Engineer: The target is a coat protein from Fiersviridae, a family of RNA bacteriophages. Its site is a face of beta strands bordered by loops and a short helix, and the binder is a helical miniprotein of 92 residues.

Target sequence: MPSIANVTIKKNDGTTDIVYTAQAPSSGDGVPAVWKATSIGNAPAHQPEFRLSSREAGKGAKRALRSTYVYPHIATNSTTGLTTVVDRASADTNWNFPKGMPQADINEFVSQYANMLVSTLVKDCVKGGYAAS

Starting binder sequence: GEEERRERARRRRERAERLYRAVMALSARLIASPDSSPELKQAARNERRWVREQYAKALKAVEDDKDDGDWNGAQADMKLDRIEEVLELLQQ

Here is the predicted structure of the unmutated complex.
Amino acid sequence: MPSIANVTIKKNDGTTDIVYTAQAPSSGDGVPAVWKATSIGNAPAHQPEFRLSSREAGKGAKRALRSTYVYPHIATNSTTGLTTVVDRASADTNWNFPKGMPQADINEFVSQYANMLVSTLVKDCVKGGYAAS
Amino acid sequence: GEEERRERARRRRERAERLYRAVMALSARLIASPDSSPELKQAARNERRWVREQYAKALKAVEDDKDDGDWNGAQADMKLDRIEEVLELLQQ
Repeated sequence: MPSIANVTIKKNDGTTDIVYTAQAPSSGDGVPAVWKATSIGNAPAHQPEFRLSSREAGKGAKRALRSTYVYPHIATNSTTGLTTVVDRASADTNWNFPKGMPQADINEFVSQYANMLVSTLVKDCVKGGYAAS
Repeated sequence: GEEERRERARRRRERAERLYRAVMALSARLIASPDSSPELKQAARNERRWVREQYAKALKAVEDDKDDGDWNGAQADMKLDRIEEVLELLQQ
């Protein structure tokens, strides 16, 4: 079971780092691990947030995880310095694994799913707001 | 057990109601005040819309929390934490 740590990822330019700082570990089933990009804005409501939780499901026949990602669109008035939240984007993922699934298959599933999401084609589709045609 | 789940649900609904009322009251005052900039008024309107949505989802999650794992209840807490962050922001 991995210990919580800060996660460094790249911004849209592919070169600039942004750190998602560990805020809380998952202390048990259903309790989310929490990360926030604390360098953004000047209040918690400005900060992008990623949460990951897990549980056994189906009376132990399944393992389920849920992640939630919320990204606030913030705007700062250059004259007054006031930073406000205009709206928020979000993404949710549900992961479901039968308890009998071999670990090698779980590993391959997770790797391929993550690699699909970061592929150039899929990112371009999501950025543009349309599925591939 | 069942008794513990009912008590958690009650506490969550009470927290949700308290946070919702606080955000709605404060945002209404910001929108009505002649001292609020147009930007602040629009931000307050945006937060009212988003918080109303999060409040409804939190109550739904509490209602759907039917197993001992506290899966949907923890999702309600997440939404309530976010509403609390909005309240803190608007109080500044």

Analyst: The binder meets that face with its second and third helices. All structures and binding changes here are computed predictions, not laboratory measurements. Each candidate carries substitutions in the binder and is compared with the template, the best design so far.

Engineer: Take E47D with D81A. E47 forms a salt bridge with target R88, and D81 with target R51. Does the pair hurt or help predicted binding?

Analyst: It hurts, by prediction, and no reliable binding pose emerges. Shortening one acid and removing the other may weaken both bridges, but their effects can't be separated.

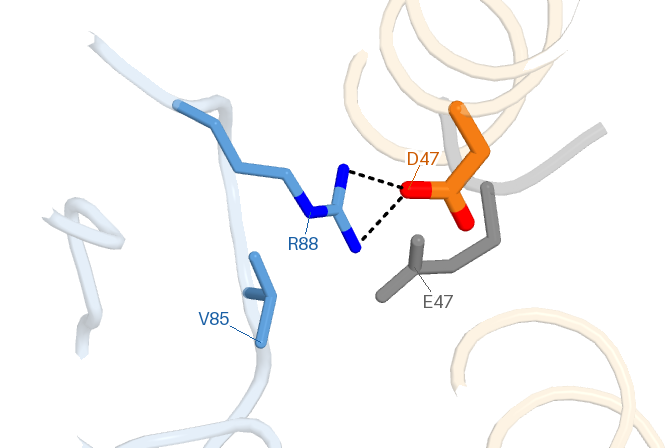
E47D near target V85 and R88, with the old side chain gray, the new one orange and target residues blue. Here and below, any dashes link polar atoms that lie close in one sampled model; only those that persist from model to model count as bonds in the text.

Engineer: E39, in helix 2, hydrogen-bonds to target N77. Is E39R likely to be harmful?

Analyst: Yes, it is predicted to be harmful, and the binder's placement becomes uncertain. Arginine is longer and cannot accept a hydrogen bond through its side chain as glutamate can, which may matter here.

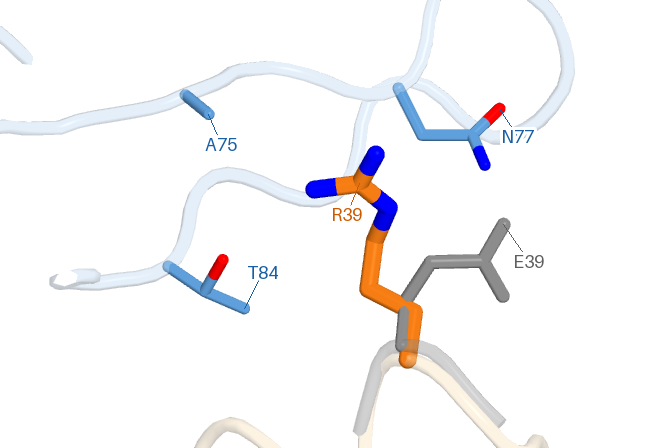
E39R beside target A75, N77 and T84.

Engineer: Now combine E39R with N46L. N46 rests against target V86 and hydrogen-bonds to its backbone. Is that worth synthesizing, judging by predicted affinity?

Analyst: No, it is predicted to bind worse, again without a dependable pose. Leucine's side chain cannot make that bond, but E39R is unfavorable alone, so the cost of N46L is unclear.

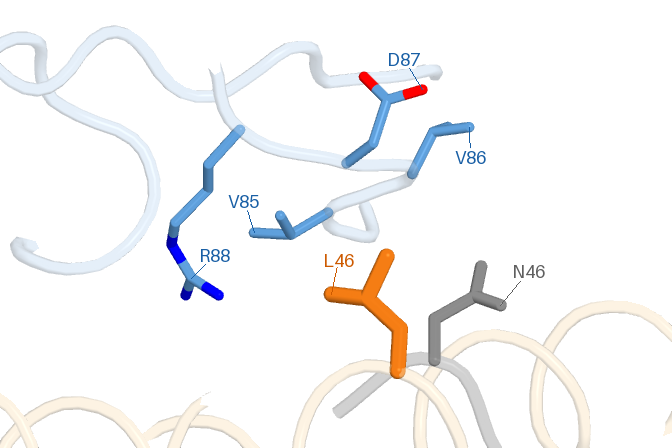
N46L with target V85, V86, D87 and R88.

Engineer: A43 sits against target T84, while W71 in helix 3 spreads across target G30, S53, S54, R55, L65 and R66. What do A43E and W71S do together?

Analyst: They hurt predicted binding badly, leaving no convincing complex. Serine cannot cover the surface that tryptophan does, and glutamate may crowd T84. Either could account for the drop.

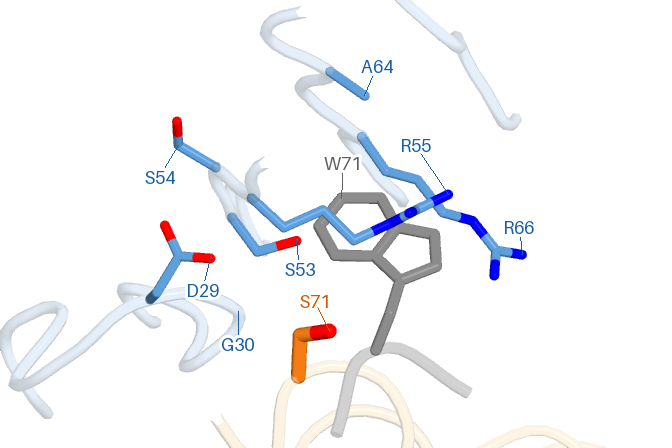
W71S among target G30, S53, S54, R55 and R66.

Engineer: W50 lies against target R88, and L89 against target A45 and H46. Would W50D with L89M do harm?

Analyst: Yes, severe harm is predicted, and the pose is unresolved. Aspartate complements arginine's charge but offers no broad ring to lie against it. That is a plausible cause, though L89M may contribute.

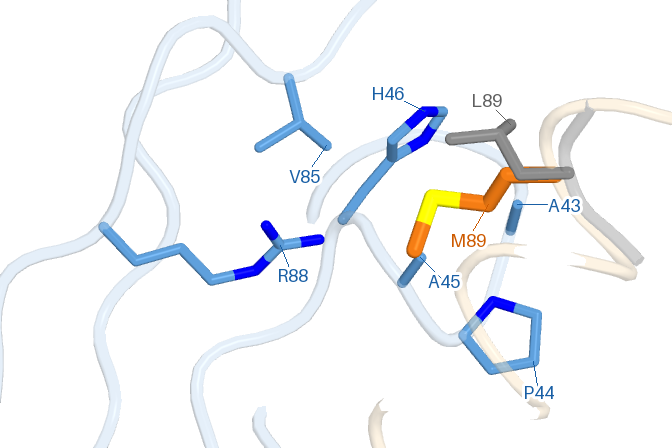
L89M, overlaid on the template's pose, near target A45 and H46.

Engineer: Does W71F alone merit synthesis? It puts another aromatic on the target patch running from G30 to R66.

Analyst: No, it is expected to bind worse, and it has no trustworthy pose. With the serine result in mind, I infer that this patch needs the full breadth of tryptophan's double ring.

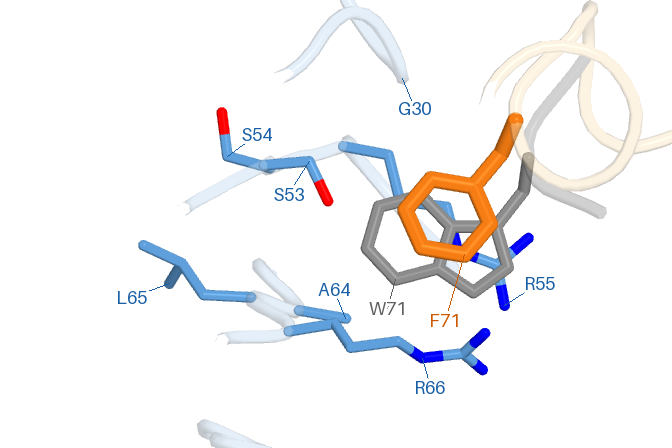
W71F with target G30, S53, R55, L65 and R66.

Engineer: Consider E47R, W50R and E85K. E47 and W50 both engage target R88. E85 bridges to target K36, touches P44 and A45, and lies near the similarly charged E49. Help or hurt?

Analyst: They hurt greatly in the prediction, which settles on no clear arrangement. Positive side chains would face the target's positive R88 and K36, so repulsion is a reasonable explanation for the set.

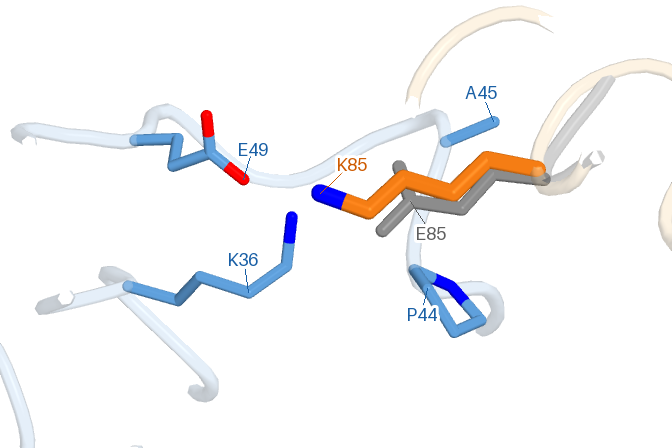
E85K, superimposed on the template's pose, near target K36, P44, A45 and E49.

Engineer: Suppose W71F, on that same broad patch, comes with M78Q. M78 nestles against target R51 and T68. Is that damaging?

Analyst: Yes, it is expected to be damaging. F71 reaches only target G30 and R55, and Q78 trades T68 for P32 while keeping R51. Binder W50 picks up target V70, but binder Q75 loses target R66. The reduced coverage fits the idea that phenylalanine is too small, while M78Q's own effect stays unknown.

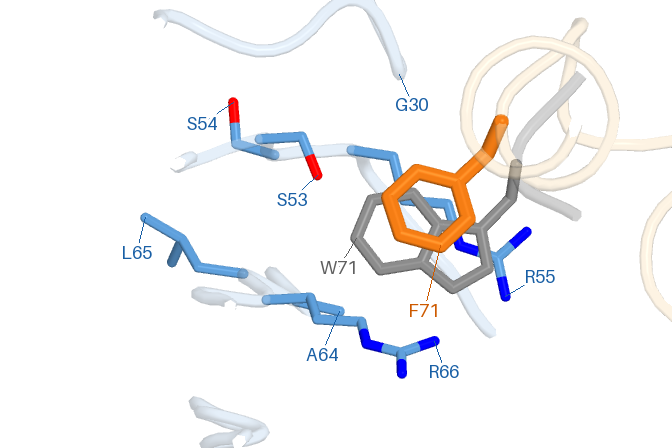
W71F in the M78Q combination, with target G30, S54, R55 and R66.

Engineer: What about E85D with L89N? The old residues meet target K36, P44, A45 and H46. Is this candidate worth making?

Analyst: No, it is predicted to bind far worse, and its position on the target is in doubt. Aspartate may fall short of K36, and polar asparagine may cover A45 and H46 less well than leucine.

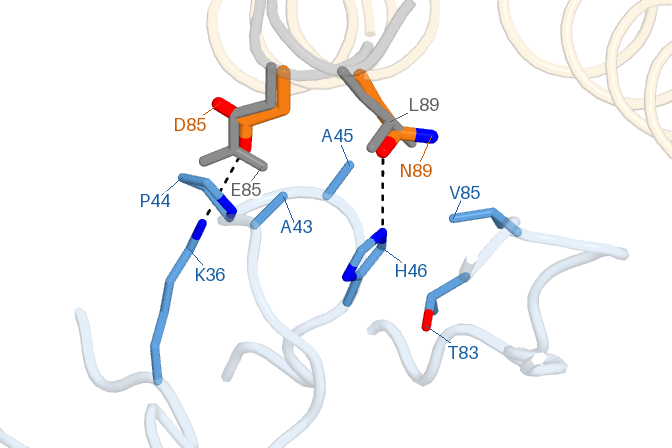
E85D and L89N near target K36, P44, A45 and H46.

Engineer: E39 bonds to target N77, L40 just grazes target L82, and A43 meets target T84. How do E39D, L40F and A43L affect modelled binding?

Analyst: They are predicted to hurt, with no credible pose. A shorter acid might miss N77, and added bulk might hold helix 2 off the strand, but no single substitution can be blamed.

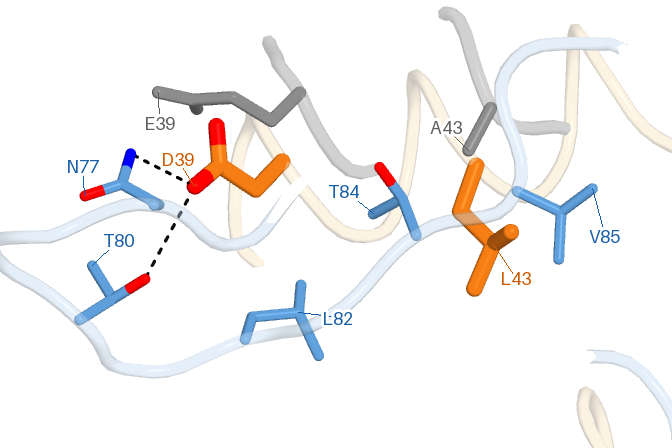
E39D and A43L beside target N77, L82 and T84.

Engineer: Is E47P, replacing the partner of target R88, likely to be harmful?

Analyst: Yes, it is predicted to be very harmful, and the binder finds no definite placement. Proline removes the charge and lacks the backbone hydrogen that a helix needs, so it may disturb both the bridge and helix 2.

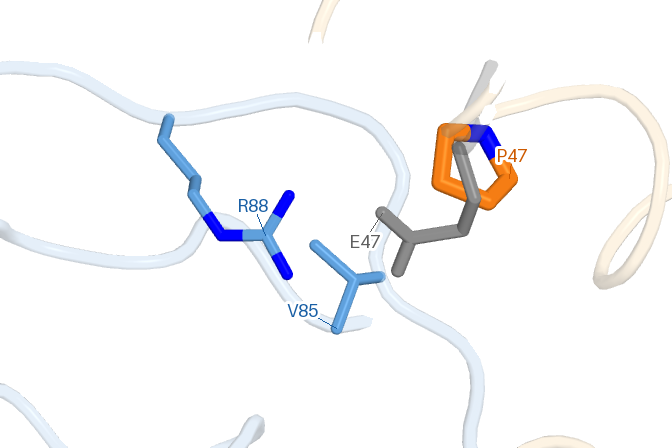
E47P, laid onto the template's pose, near target V85 and R88.

Engineer: Next are W50F, V86K and L89G. W50 leans on target R88, the binder's V86 brushes it, and L89 covers target A45 and H46. Would you synthesize this one?

Analyst: No, much weaker binding is expected, and the pose is unreliable. Smaller side chains at 50 and 89 would give up contact surface, while lysine puts positive charge near R88. Any of these could matter.

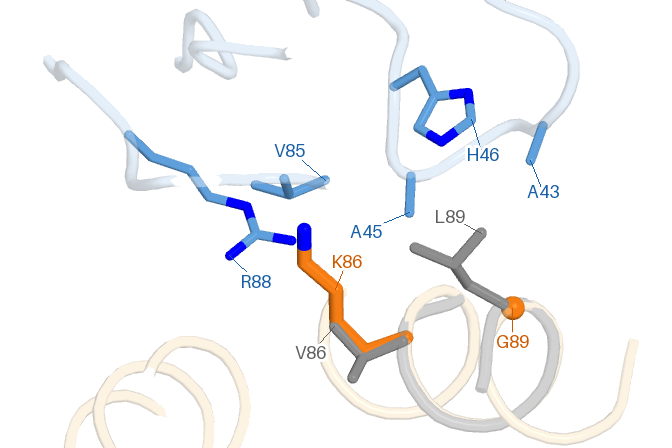
L89G and V86K, overlaid on the template's pose, with target A45, H46 and R88.

Engineer: R82 forms a salt bridge with target E49, hydrogen-bonds to T68, touches V70 and sits near the positive R51. Does R82W hurt or help?

Analyst: It helps in the prediction, so this candidate becomes the template. W82 hydrogen-bonds to target E49 and lies against T68 and V70, and binder W71 gains a backbone hydrogen bond to target R66. Tryptophan probably suits the spot because it keeps a donor for E49 and covers nonpolar surface without repelling R51.

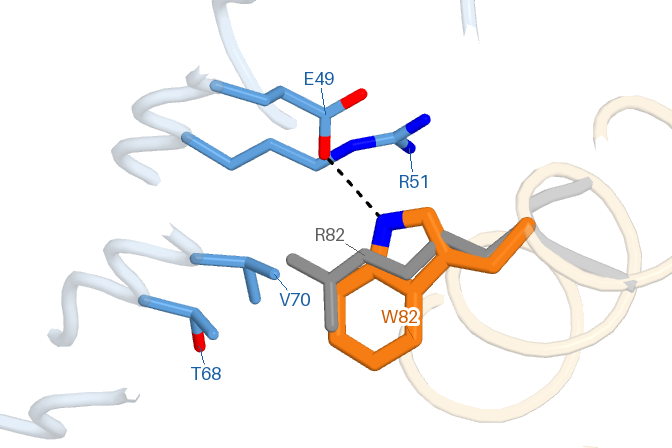
R82W among target E49, R51, T68 and V70.

Engineer: On that template, E47 still pairs with target R88. Is E47A detrimental?

Analyst: Yes, a large loss is predicted. A47 makes no lasting target contact, and binder W71 loses its backbone bond to target R66. Alanine is comfortable in helices, so the missing salt bridge is the likely cause, consistent with the aspartate, arginine and proline candidates.

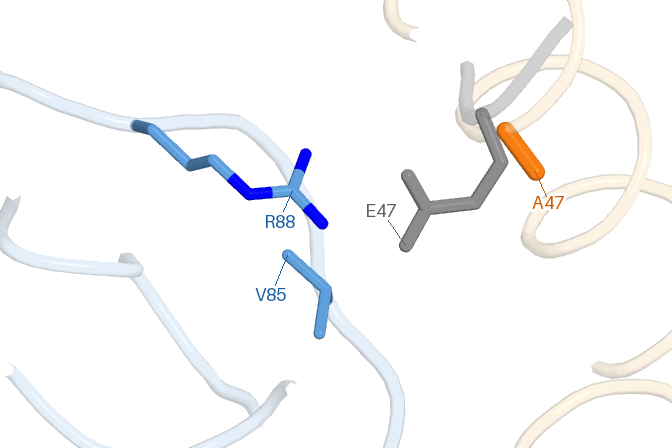
E47A with target V85 and R88.

Engineer: G69, in the loop before helix 3, scarcely reaches target D29 and G30, and A74 only skims target G30. Is G69N with A74N worth synthesizing?

Analyst: Yes, likely worth it, since predicted binding improves, and both carry forward. N69 rests on target D29 and R55 and hydrogen-bonds to the E56 backbone. N74 bonds to the target's G30 backbone and touches G30 and P32. Binder D67 also gains a salt bridge with target R55. The amides seem to reach polar groups that the tiny residues couldn't, though the credit belongs to the pair.

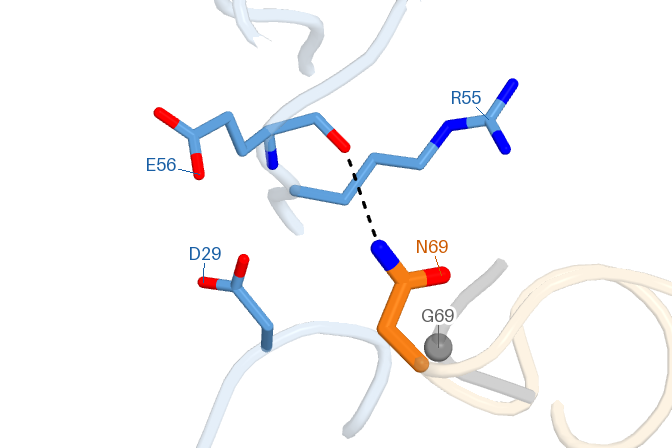
G69N beside target D29, R55 and E56.

Engineer: Take V62I, N72D and K79Y. V62 and K79 have no consistent target contact, and N72 lightly brushes target R66. Which way does computed binding go?

Analyst: They help, by prediction, and all three join the template. I62 and Y79 still make no regular contact, and D72 stays at the fringe of R66. A more negative binder might suit this arginine-rich face, but the contacts don't explain the gain.

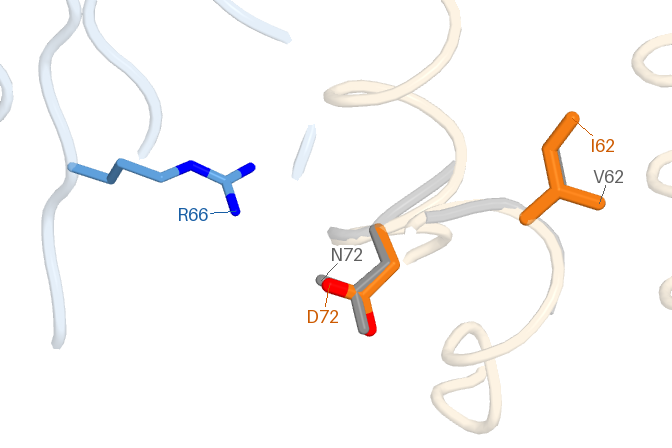
N72D and V62I, with target R66.

Engineer: E39 holds target N77, and the binder's V86 has only glancing contact with target A45 and R88. Is E39Y with V86P harmful?

Analyst: Yes, the pair is expected to be harmful. Y39 does hydrogen-bond to target T84 and the backbones of A75 and L82, and touches N77, L82 and T84, while P86 stays marginal. Proline may distort helix 3, or losing glutamate's bond to N77 may be costly, as the other substitutions at 39 hint. Extra contacts don't guarantee a gain.

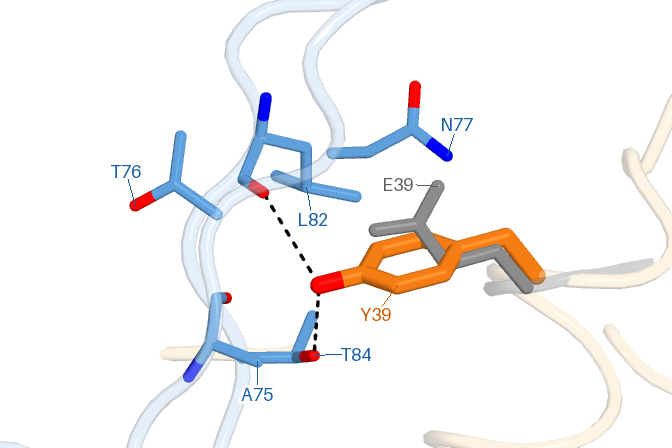
E39Y with target A75, N77, L82 and T84.

Engineer: A43 sits against target T84. Going by predicted affinity, is A43I worth making?

Analyst: No, it is expected to bind far worse. I43 still touches T84 and binder W50 gains target V70, so the contacts don't explain the loss. Since the glutamate and leucine candidates also fare poorly, I suspect there is room only for a small side chain.

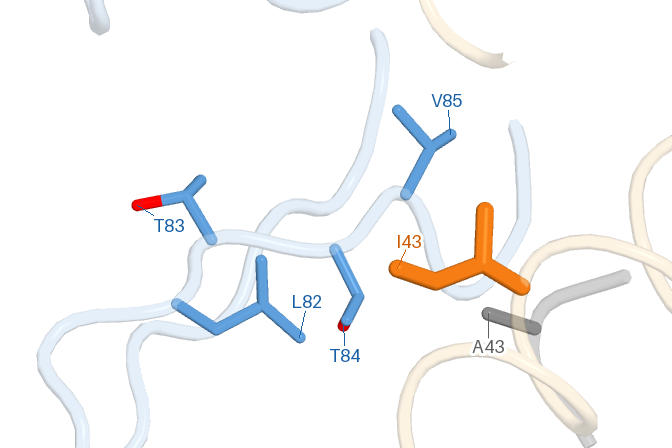
A43I beside target L82, T83, T84 and V85.

Engineer: Which design comes out best overall?

Analyst: The template carrying V62I, G69N, N72D, A74N, K79Y and R82W. It has a confidently modelled interface and is predicted to bind far better than the start.

Final binder sequence: GEEERRERARRRRERAERLYRAVMALSARLIASPDSSPELKQAARNERRWVREQYAKALKAIEDDKDDNDWDGNQADMYLDWIEEVLELLQQ

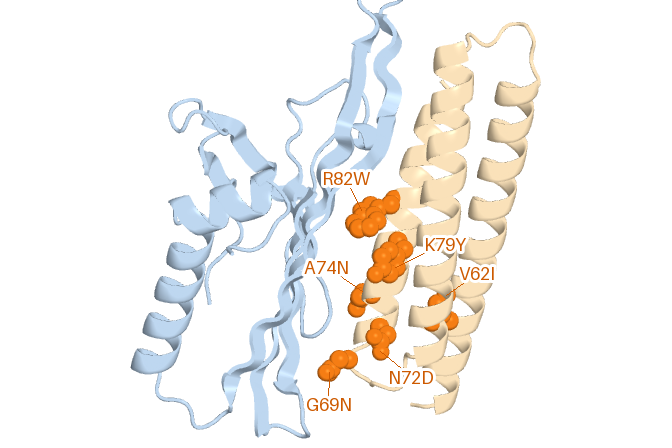
The final complex, with the target pale blue, the binder pale orange and side chains that differ from the start as orange spheres.

Engineer: So what does this target want from a binder?

Analyst: The predictions favor glutamate at binder position 47 for target R88, tryptophan at 71 for the patch around target R55 and R66, and tryptophan at 82 for target E49, T68 and V70. They also favor small alanine at 43, glutamate at 39 for target N77, and the asparagine pair at 69 and 74 for the target's D29 to P32 loop and neighboring strand.

The binder's N46, W50, M78, D81, E85 and L89 look worth keeping for their hydrogen bonding, packing and salt bridges, although they change only in combinations. I62, D72 and Y79 are favored as a group, for unclear reasons.

The predictions argue against bulk at 43, a smaller side chain at 71, shortening or removing the bridging acids, placing positive charge opposite target R88 or K36, and putting proline in the contacting helices.